The target is bacterial precorrin-8X methylmutase.

Target sequence: METIRWNMSPAEIEQESFRRIEAECDLHRTLSAPHWRVARRLIHTTADMHIADTLVFRHDPVSAGLAALRRKAPIFCDSQMLRSGLSLPKLRMLHPGYGPEDLHCYITDPDVVERARAEGHTRALCSAEKARPLLDGGIVLIGNAPLALARIARYILEEGVRPALVVGMPVGFVNVVESKELLGRCPVPQIVLEGRRGGSALAVTTLHAVMESA

Starting nanobody, numbered sequentially rather than by an antibody scheme: QVQLQESGGGLVQPGGSLRLSCAASGFTFSKSVMSWVRQAPGEGREWVSDISPTGEYTFYADSVKGRFTIARDNVKNTLYLLMDSLKSDDTAVYYCARGNTVEVTVRNPFGHWGQGTQVTVSS

Co-folded model of the target and the binder:
């Protein structure tokens, strides 16, 4: 007998997914609702219950993120996939003035590409350096590049830069764990997936889940 | 030395109301996220509500939303939980907790705890 349920709406699929996640853990009872909303979205997106074991919230990041969104803070994205995944309609529910110009991604900018070639550095590192003017009070979303995260962490530690929120979810085997450890030393609001796991989709989902607590 | 002392629990009939209080000392109350957490007989601890340091943002578990109100008085260093429309399912020890603003994980979701106050909803 076929068990595929062809007639479920997107909303019904999501609610059934959350019901099944809740049947496998007690996190919905033990975490606060704002933290649970982030955890369940990450579990739902990956179909991996263990991803929540690596999730870390530092310095009250959900409240800080909501406050930043309500004042239309600029948003830095380390990849175009991340930028493209952000929902302008959802952002506009927090501040009606949000537009494409508030979502910053420099990875393909000609000056970034040229500088990376000239200096022998990654485009992601150079992109993070171009972002410097918007970091104070801004939202930083890192879904791919550990060197972008590490560079911004150095601005925080060495230059007193204070983002309102850093979502630190680079993915990979090289510099990734180290960049997340470096971010952990920063006294700024942050949401991090420890270890090697991350991704642009997870960073998007995290910020959207923060908005659900509005 | 963080100290949290809950009061205001008791026996109440279904549909009734209670107001819990938590006197806080030993830390900067106005800079802390504060929480209510409860533990029903034979169950693990369950998060009930959070309030931001200024009181501007409040969050509630789905099981209590619309019936419970969290509040704080940063002059008196006191946290409150106003509970309306109480049900037998609300029977639990209620704890005041200081949120762990440094780091929250699934294994360490809460910070320092008070001693708890018993709420019993029974006819």
């Amino acid at each position: 007998m076929e068990t595929i349920r062809w007639n479920m709406s997107p909303a019904e699929i999501e609610q059934e997914s959350f019901r099944r996640i809740e049947a496998e853990c007690d996190l919905h009872r033990t975490l606060s609702a704002p933290h649970w909303r982030v955890a369940r979205r990450l579990i739902h997106t990956t179909a991996d219950m263990h991803i929540a074991d690596t999730l870390v919230f530092r310095h009250d990041p959900v409240s800080a993120g909501l406050a930043a969104l309500r004042r239309k803070a600029p948003i830095f994205c380390d990849s175009q996939m991340l930028r493209s995944g952000l929902s302008l309609p959802k952002l506009r529910m927090l501040h009606p003035g949000y537009g494409p110009e508030d979502l910053h991604c420099y990875i393909t900018d000609p000056d970034v590409v040229e500088r990376a070639r000239a200096e022998g550095h990654t485009r992601a590192l150079c992109s993070a350096e171009k972002a410097r003017p918007l970091l104070d009070g801004g939202i930083v979303l890192i879904g791919n590049a550990p060197l972008a995260l590490a560079r911004i962490a150095r601005y925080i530690l060495e230059e007193g830069v204070r983002p309102a929120l850093v979502v630190g979810m680079p993915v990979g085997f090289v510099n990734v764990v180290e960049s997340k450890e470096l971010l952990g030393r920063c006294p700024v609001p942050q949401i991090v997936l420890e270890g090697r796991r991350g991704g642009s989709a997870l960073a998007v989902t995290t910020l959207h889940a923060v908005m659900e607590s509005a | 030395q963080v100290q949290l002392q809950e009061s205001g629990g008791g026996l109440v009939q279904p549909g009734g109301s209670l107001r819990l209080s938590c006197a806080a000392s030993g830390f900067t109350f106005s800079k802390s996220v504060m929480s209510w957490v409860r533990q029903a007989p034979g169950e693990g601890r369950e998060w009930v509500s959070d309030i931001s340091p200024t009181g501007e943002y409040t969050f509630y578990a789905d099981s209590v939303k619309g019936r419970f109100t969290i509040a704080r008085d940063n002059v008196k260093n006191t946290l409150y939980l106003l509970m309306d429309s109480l049900k037998s399912d609300d029977t639990a020890v209620y704890y005041c907790a200081r949120g762990n603003t440094v780091e929250v994980t699934v294994r360490n979701p809460f910070g320092h705890w008070g001693q708890g106050t018993q709420v019993t909803v029974s006819s």

Every structure and outcome here comes from a computational prediction, and none has been confirmed by experiment.

Q: What does Val106→Tyr in the binder's CDR3 do?

A: Predicted binding is greatly reduced. Val106 nestles against the target's Leu27, Leu31 and Ala52, whereas the tyrosine candidate has no reliable bound structure. This nonpolar patch probably lacks room for a large ring with a polar tip.

Q: How does the binder fare with Phe59→Ala in CDR2?

A: It is expected to be a much weaker binder. The phenylalanine ring rests on the target's Pro34, Leu66 and Ser213, and with alanine the binder's placement becomes uncertain. A lone methyl group presumably cannot span these three helical residues.

Q: What about Val104→Ile in CDR3?

A: Computed binding goes down. Like valine, isoleucine touches the target's His35 and Phe57 and makes a backbone-to-backbone hydrogen bond with the latter. The contacts do not explain the loss, though the extra carbon may fit awkwardly.

Q: What happens with Phe110→Ser, further along CDR3?

A: The calculation strongly disfavors it. Phe110 lies against the target's Thr30, and no dependable complex emerges with serine. The ring may be needed to cover that threonine, to support the binder's own loop, or both.

Q: And if Val102→Leu accompanies Phe110→Ser?

A: Predicted binding is again far below that of the starting design. Val102 in CDR3 only grazes the target's Phe57, Arg58 and His59, and this candidate cannot be placed with confidence. The serine was damaging enough alone, so all we learn about leucine is that it provides no rescue.

Q: How does Phe110→Tyr compare?

A: Predicted binding is essentially unchanged, and the starting sequence remains the working design. Where phenylalanine sits against the target's Thr30, tyrosine only brushes Thr30 and Ser32. Since the looser contact costs little, having an aromatic ring may matter more than its exact fit to the target.

Q: What is the effect of Tyr57→Phe in the binder's CDR2?

A: Predicted binding is greatly improved, and this candidate becomes the working design. Tyrosine contacts the target's Ser63 and Arg70 and hydrogen-bonds to the arginine. Phenylalanine gives up Arg70, keeps Ser63 and settles against Leu66 and Ala67. Losing the hydroxyl seems to let the ring find a nonpolar stretch of helix that is worth more than the hydrogen bond.

Q: Does Arg107→Lys in CDR3 make a difference?

A: Computed binding stays about level, so arginine is retained. It only skims the target's Asp53, and lysine makes no lasting contact. The binder's Lys65 also ceases to sit near the like-charged target Arg37, with no evident net benefit.

Q: What comes of combining Val104→Glu and Pro109→Asn in CDR3?

A: The pair is expected to hurt badly. Glu104 keeps the backbone bond to the target's Phe57 but loses valine's packing against that residue and His35. Asn109 bonds to the backbone of the target's Thr30, where proline only lightly touches Thr30 and Leu31. A charge at a snug packing site is the likelier culprit, although the two effects are not separated.

Q: How is Phe59→Met in CDR2 received?

A: It is heavily disfavored by the calculation, which yields no trustworthy binding geometry. Methionine is hydrophobic, but its flexible chain apparently cannot stand in for the ring against the target's Pro34, Leu66 and Ser213. Together with the alanine result, this suggests a need for a broad, rigid side chain.

Q: What follows from Glu103→Trp in CDR3?

A: Computed binding drops sharply. Glutamate lies along the target's Val56 and Arg58 and forms a salt bridge with the arginine, while tryptophan keeps only the packing on Arg58. The binder's Thr101 also loses its backbone bond to target His59, and Val104 its packing on target Phe57. The lost charge and added bulk probably unsettle the loop's alignment with the target strand.

Q: What if the replacement is Thr105→Trp?

A: This candidate is expected to bind much more weakly. Threonine touches the target's Val56, and tryptophan adds Thr54 and Glu194. The binder's Val106 gains target Leu55, and its Arg107 bonds to the backbone of target Met49. However, the backbone bond to target His59 shifts from Thr101 to Val102, and Val104 stops packing against target Phe57. The added contacts seem to come at the price of a distorted CDR3.

Q: How do Phe59→Met and Val104→Glu behave together?

A: Predicted binding falls steeply, and no convincing complex is found. The working design uses Phe59 against the target's Pro34, Leu66 and Ser213, and Val104 against its His35 and Phe57. Methionine alone already causes a large loss, so the glutamate's share is unknown.

Q: What about Val102→Gly with Phe110→Lys?

A: The calculation strongly disfavors the combination. Glycine, like valine, stays at the fringe of the target's Phe57, Arg58 and His59. Lysine loses the ring's contact with target Thr30, and the binder's Thr101 loses its backbone bond to His59. This fits a preference for an aromatic residue at 110, though glycine may also loosen the loop.

Q: Where do Val104→Gln and Val106→Leu take the design?

A: Computed binding goes down a long way. Gln104 keeps the backbone bond to the target's Phe57 but trades valine's packing for a hydrogen bond to His35. Leu106 keeps the target's Leu27, Leu31 and Ala52 and adds Ala39. Meanwhile, the binder's Thr105 leaves target Val56, and its Glu103 comes near the like-charged target Glu194. Either larger side chain could be crowding the interface.

Q: What does Pro109→Gln do?

A: It is expected to help, and it joins the working design. Proline has only a glancing contact with the target's Thr30 and Leu31, whereas glutamine leans on Leu31 and hydrogen-bonds to the backbone of Thr30 and Ser32. These gains appear to outweigh the changes elsewhere: the binder's Val33 and Thr105 lose their packing on target Asp60 and Val56, respectively, and Glu103 approaches target Glu194.

Q: Does Ser52→Gly in CDR2 change anything?

A: Predicted binding is about the same, and serine stays. Its faint contact with the target's Ser63 disappears with glycine, and the binder's Phe57 loses its packing on target Leu66 and Ala67. Glu103 is no longer close to target Glu194, which might offset those losses.

Q: What is the result of Gly99→Glu together with Val102→Glu in CDR3?

A: Computed binding goes up, and both are carried forward. Glu102 makes a backbone hydrogen bond with the target's Arg58, which valine hardly touches. Glu99 sits near the like-charged target Asp60, where glycine has no steady contact. Elsewhere, the binder's Val33 regains Asp60, Gln109 swaps its bond to target Thr30 for another to Ser32, and Glu103 stops packing on Arg58. The new bonds may outweigh the repulsion, but neither replacement can be credited alone.

That candidate is the best design overall: QVQLQESGGGLVQPGGSLRLSCAASGFTFSKSVMSWVRQAPGEGREWVSDISPTGEFTFYADSVKGRFTIARDNVKNTLYLLMDSLKSDDTAVYYCARENTEEVTVRNQFGHWGQGTQVTVSS

It carries Tyr57→Phe, Gly99→Glu, Val102→Glu and Pro109→Gln. Its interface is confidently modelled, and it is expected to be a much stronger binder than the starting nanobody.

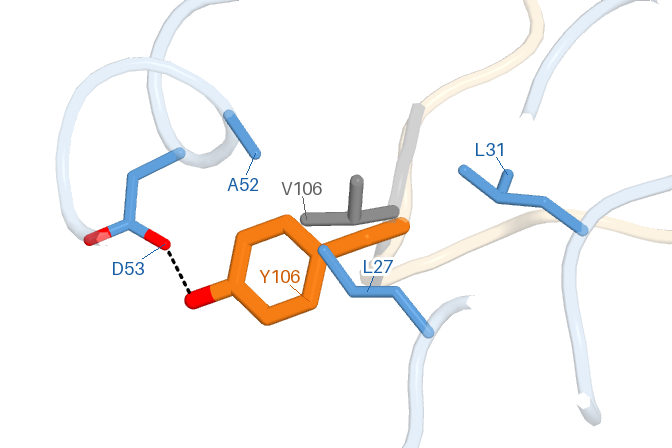
Val106→Tyr beside target Leu27, Leu31, Ala52 and Asp53, with the old side chain gray, the new one orange and the target's residues blue. In every panel, a dashed line is a polar contact in that particular model; a bond that most other predictions lack is treated as absent in the text.



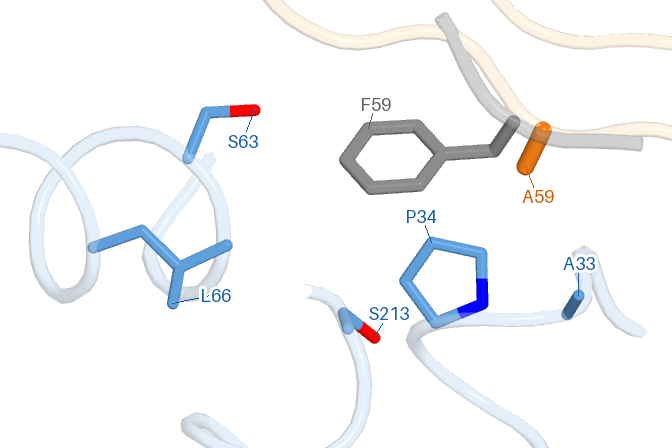
Phe59→Ala beside target Pro34, Leu66 and Ser213.



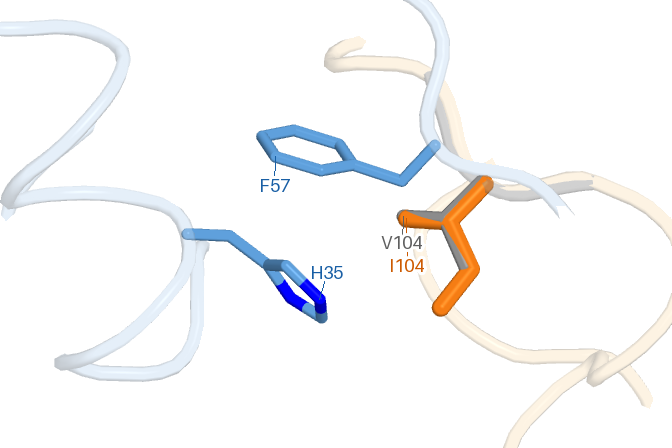
Val104→Ile with target His35 and Phe57.



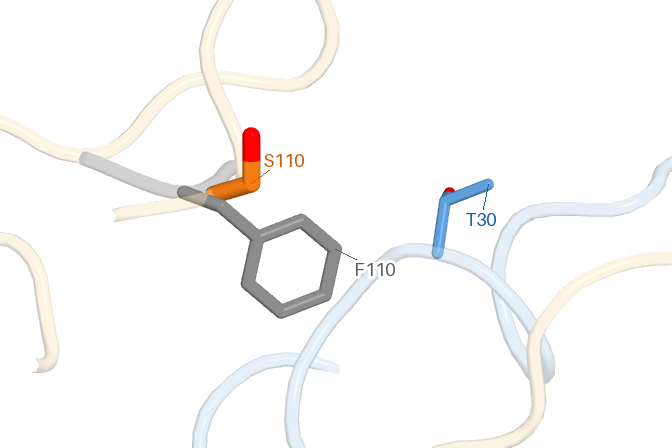
Phe110→Ser next to target Thr30.



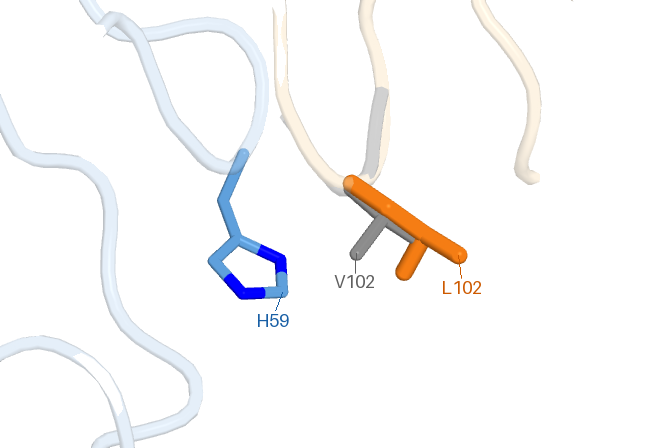
Val102→Leu near target His59.



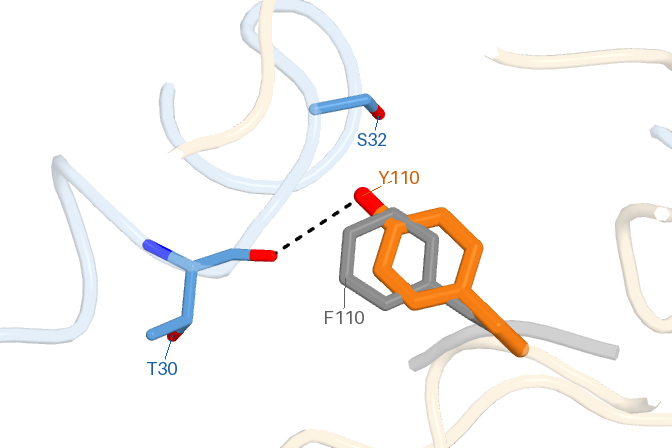
Phe110→Tyr with target Thr30 and Ser32.



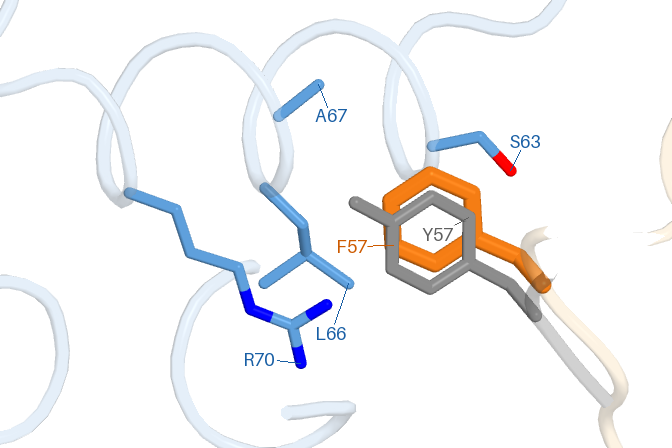
Tyr57→Phe beside target Ser63, Leu66, Ala67 and Arg70.



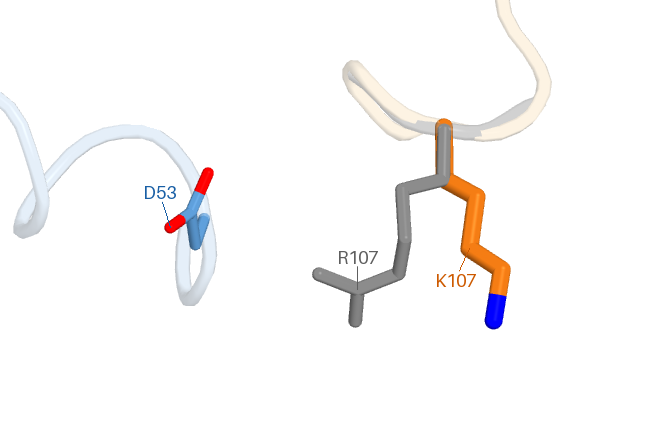
Arg107→Lys near target Asp53.



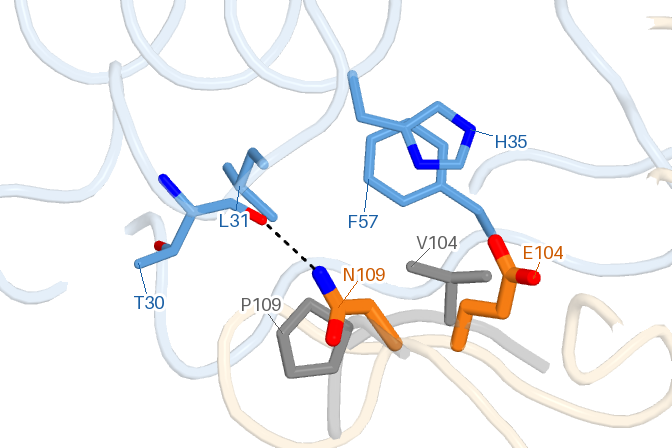
Val104→Glu and Pro109→Asn with target Thr30, Leu31, His35 and Phe57.



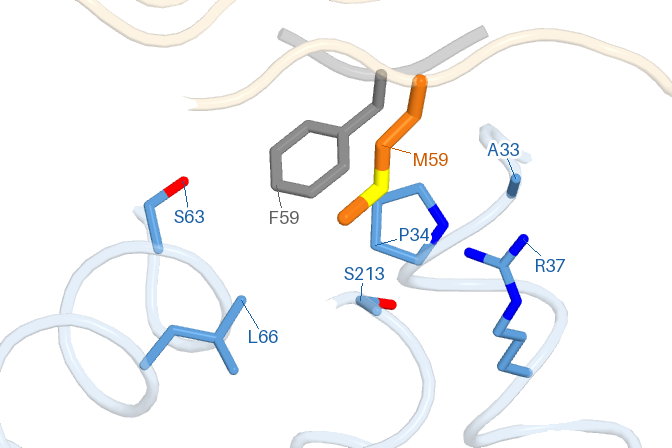
Phe59→Met among target Pro34, Arg37, Leu66 and Ser213.



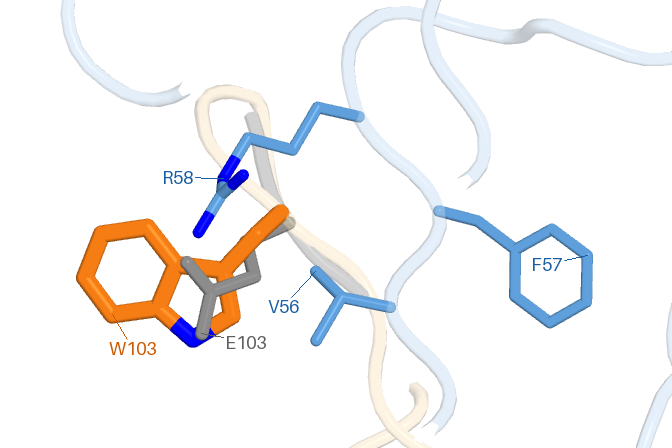
Glu103→Trp beside target Val56, Phe57 and Arg58.



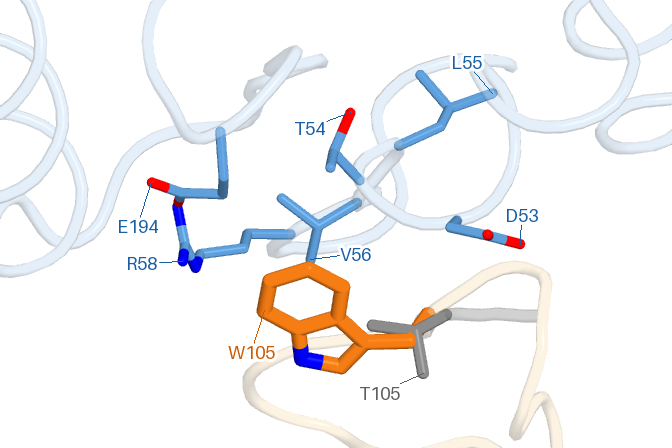
Thr105→Trp with target Thr54, Val56 and Glu194.



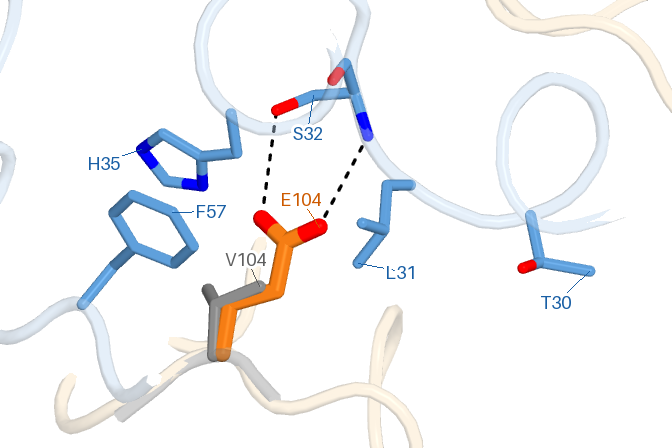
Val104→Glu near target Leu31, His35 and Phe57.



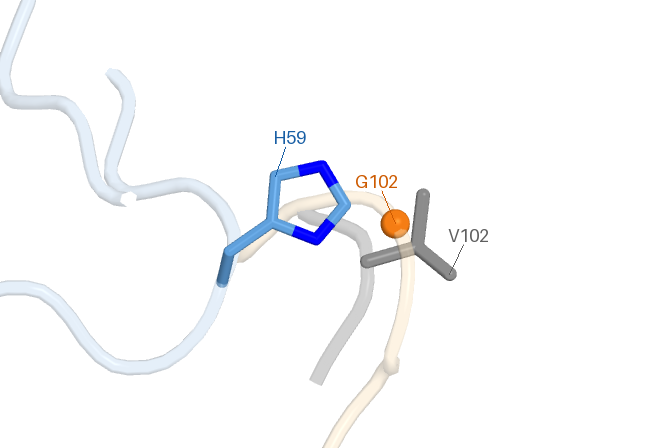
Val102→Gly next to target His59.



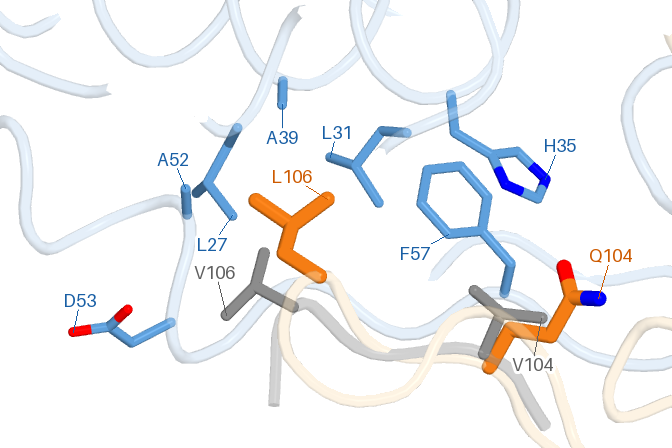
Val104→Gln and Val106→Leu among target Leu27, Leu31, His35, Ala39, Ala52 and Phe57.



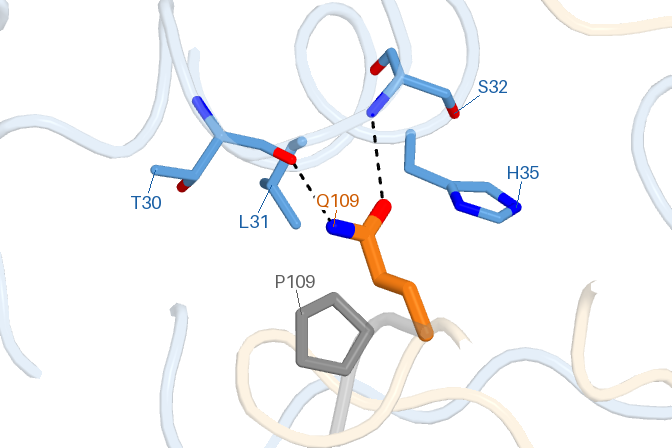
Pro109→Gln beside target Thr30, Leu31, Ser32 and His35.



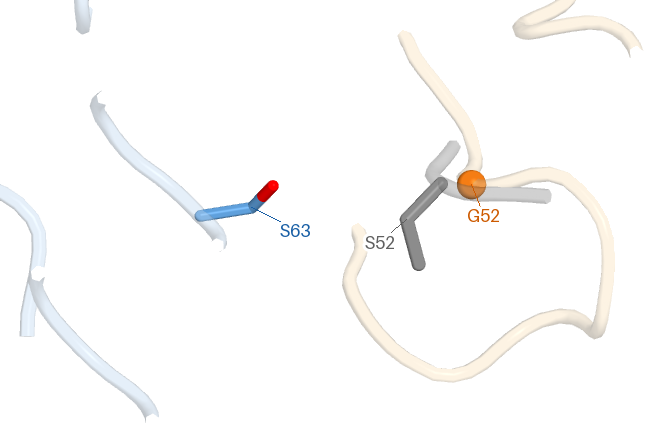
Ser52→Gly near target Ser63.



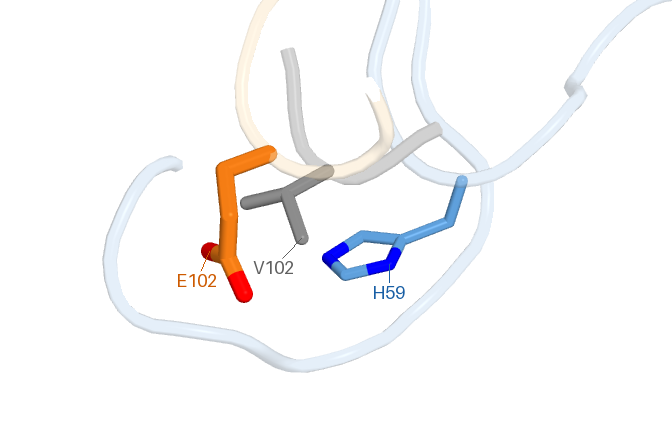
Val102→Glu with target His59.



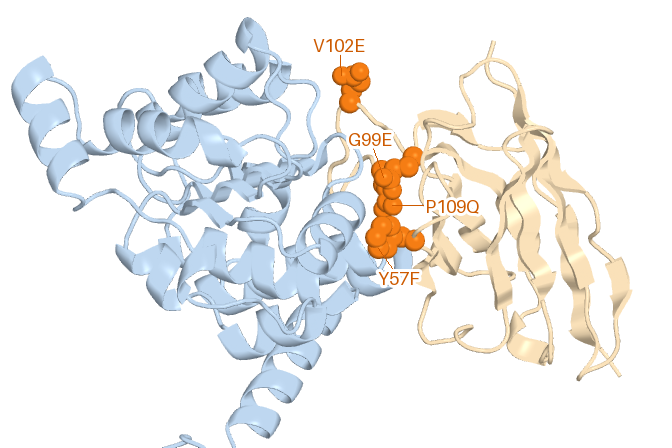
The final complex, with the target pale blue, the binder pale orange and the changed side chains as orange spheres.

Against this target, the predictions favor phenylalanine at binder positions 57 and 59, covering the helical surface around the target's Pro34, Ser63, Leu66 and Ala67. They favor a CDR3 that follows the target's Val56 to His59, with backbone bonds from Thr101 and Val104 and a salt bridge from Glu103 to target Arg58. Compact valines suit binder positions 104 and 106, a hydrogen-bonding glutamine suits 109, and an aromatic ring suits 110. Glutamates at 99 and 102 are favored as a pair. The framework's Glu43 and Trp47 also engage the target around Arg29 to Pro34, though no candidate tests them.

The predictions disfavor removing the rings at 59 and 110, placing larger or polar side chains at 104, and putting bulky aromatics at 103, 105 or 106. Extra contacts appear to be worth little when they pull CDR3 out of register with the target strand.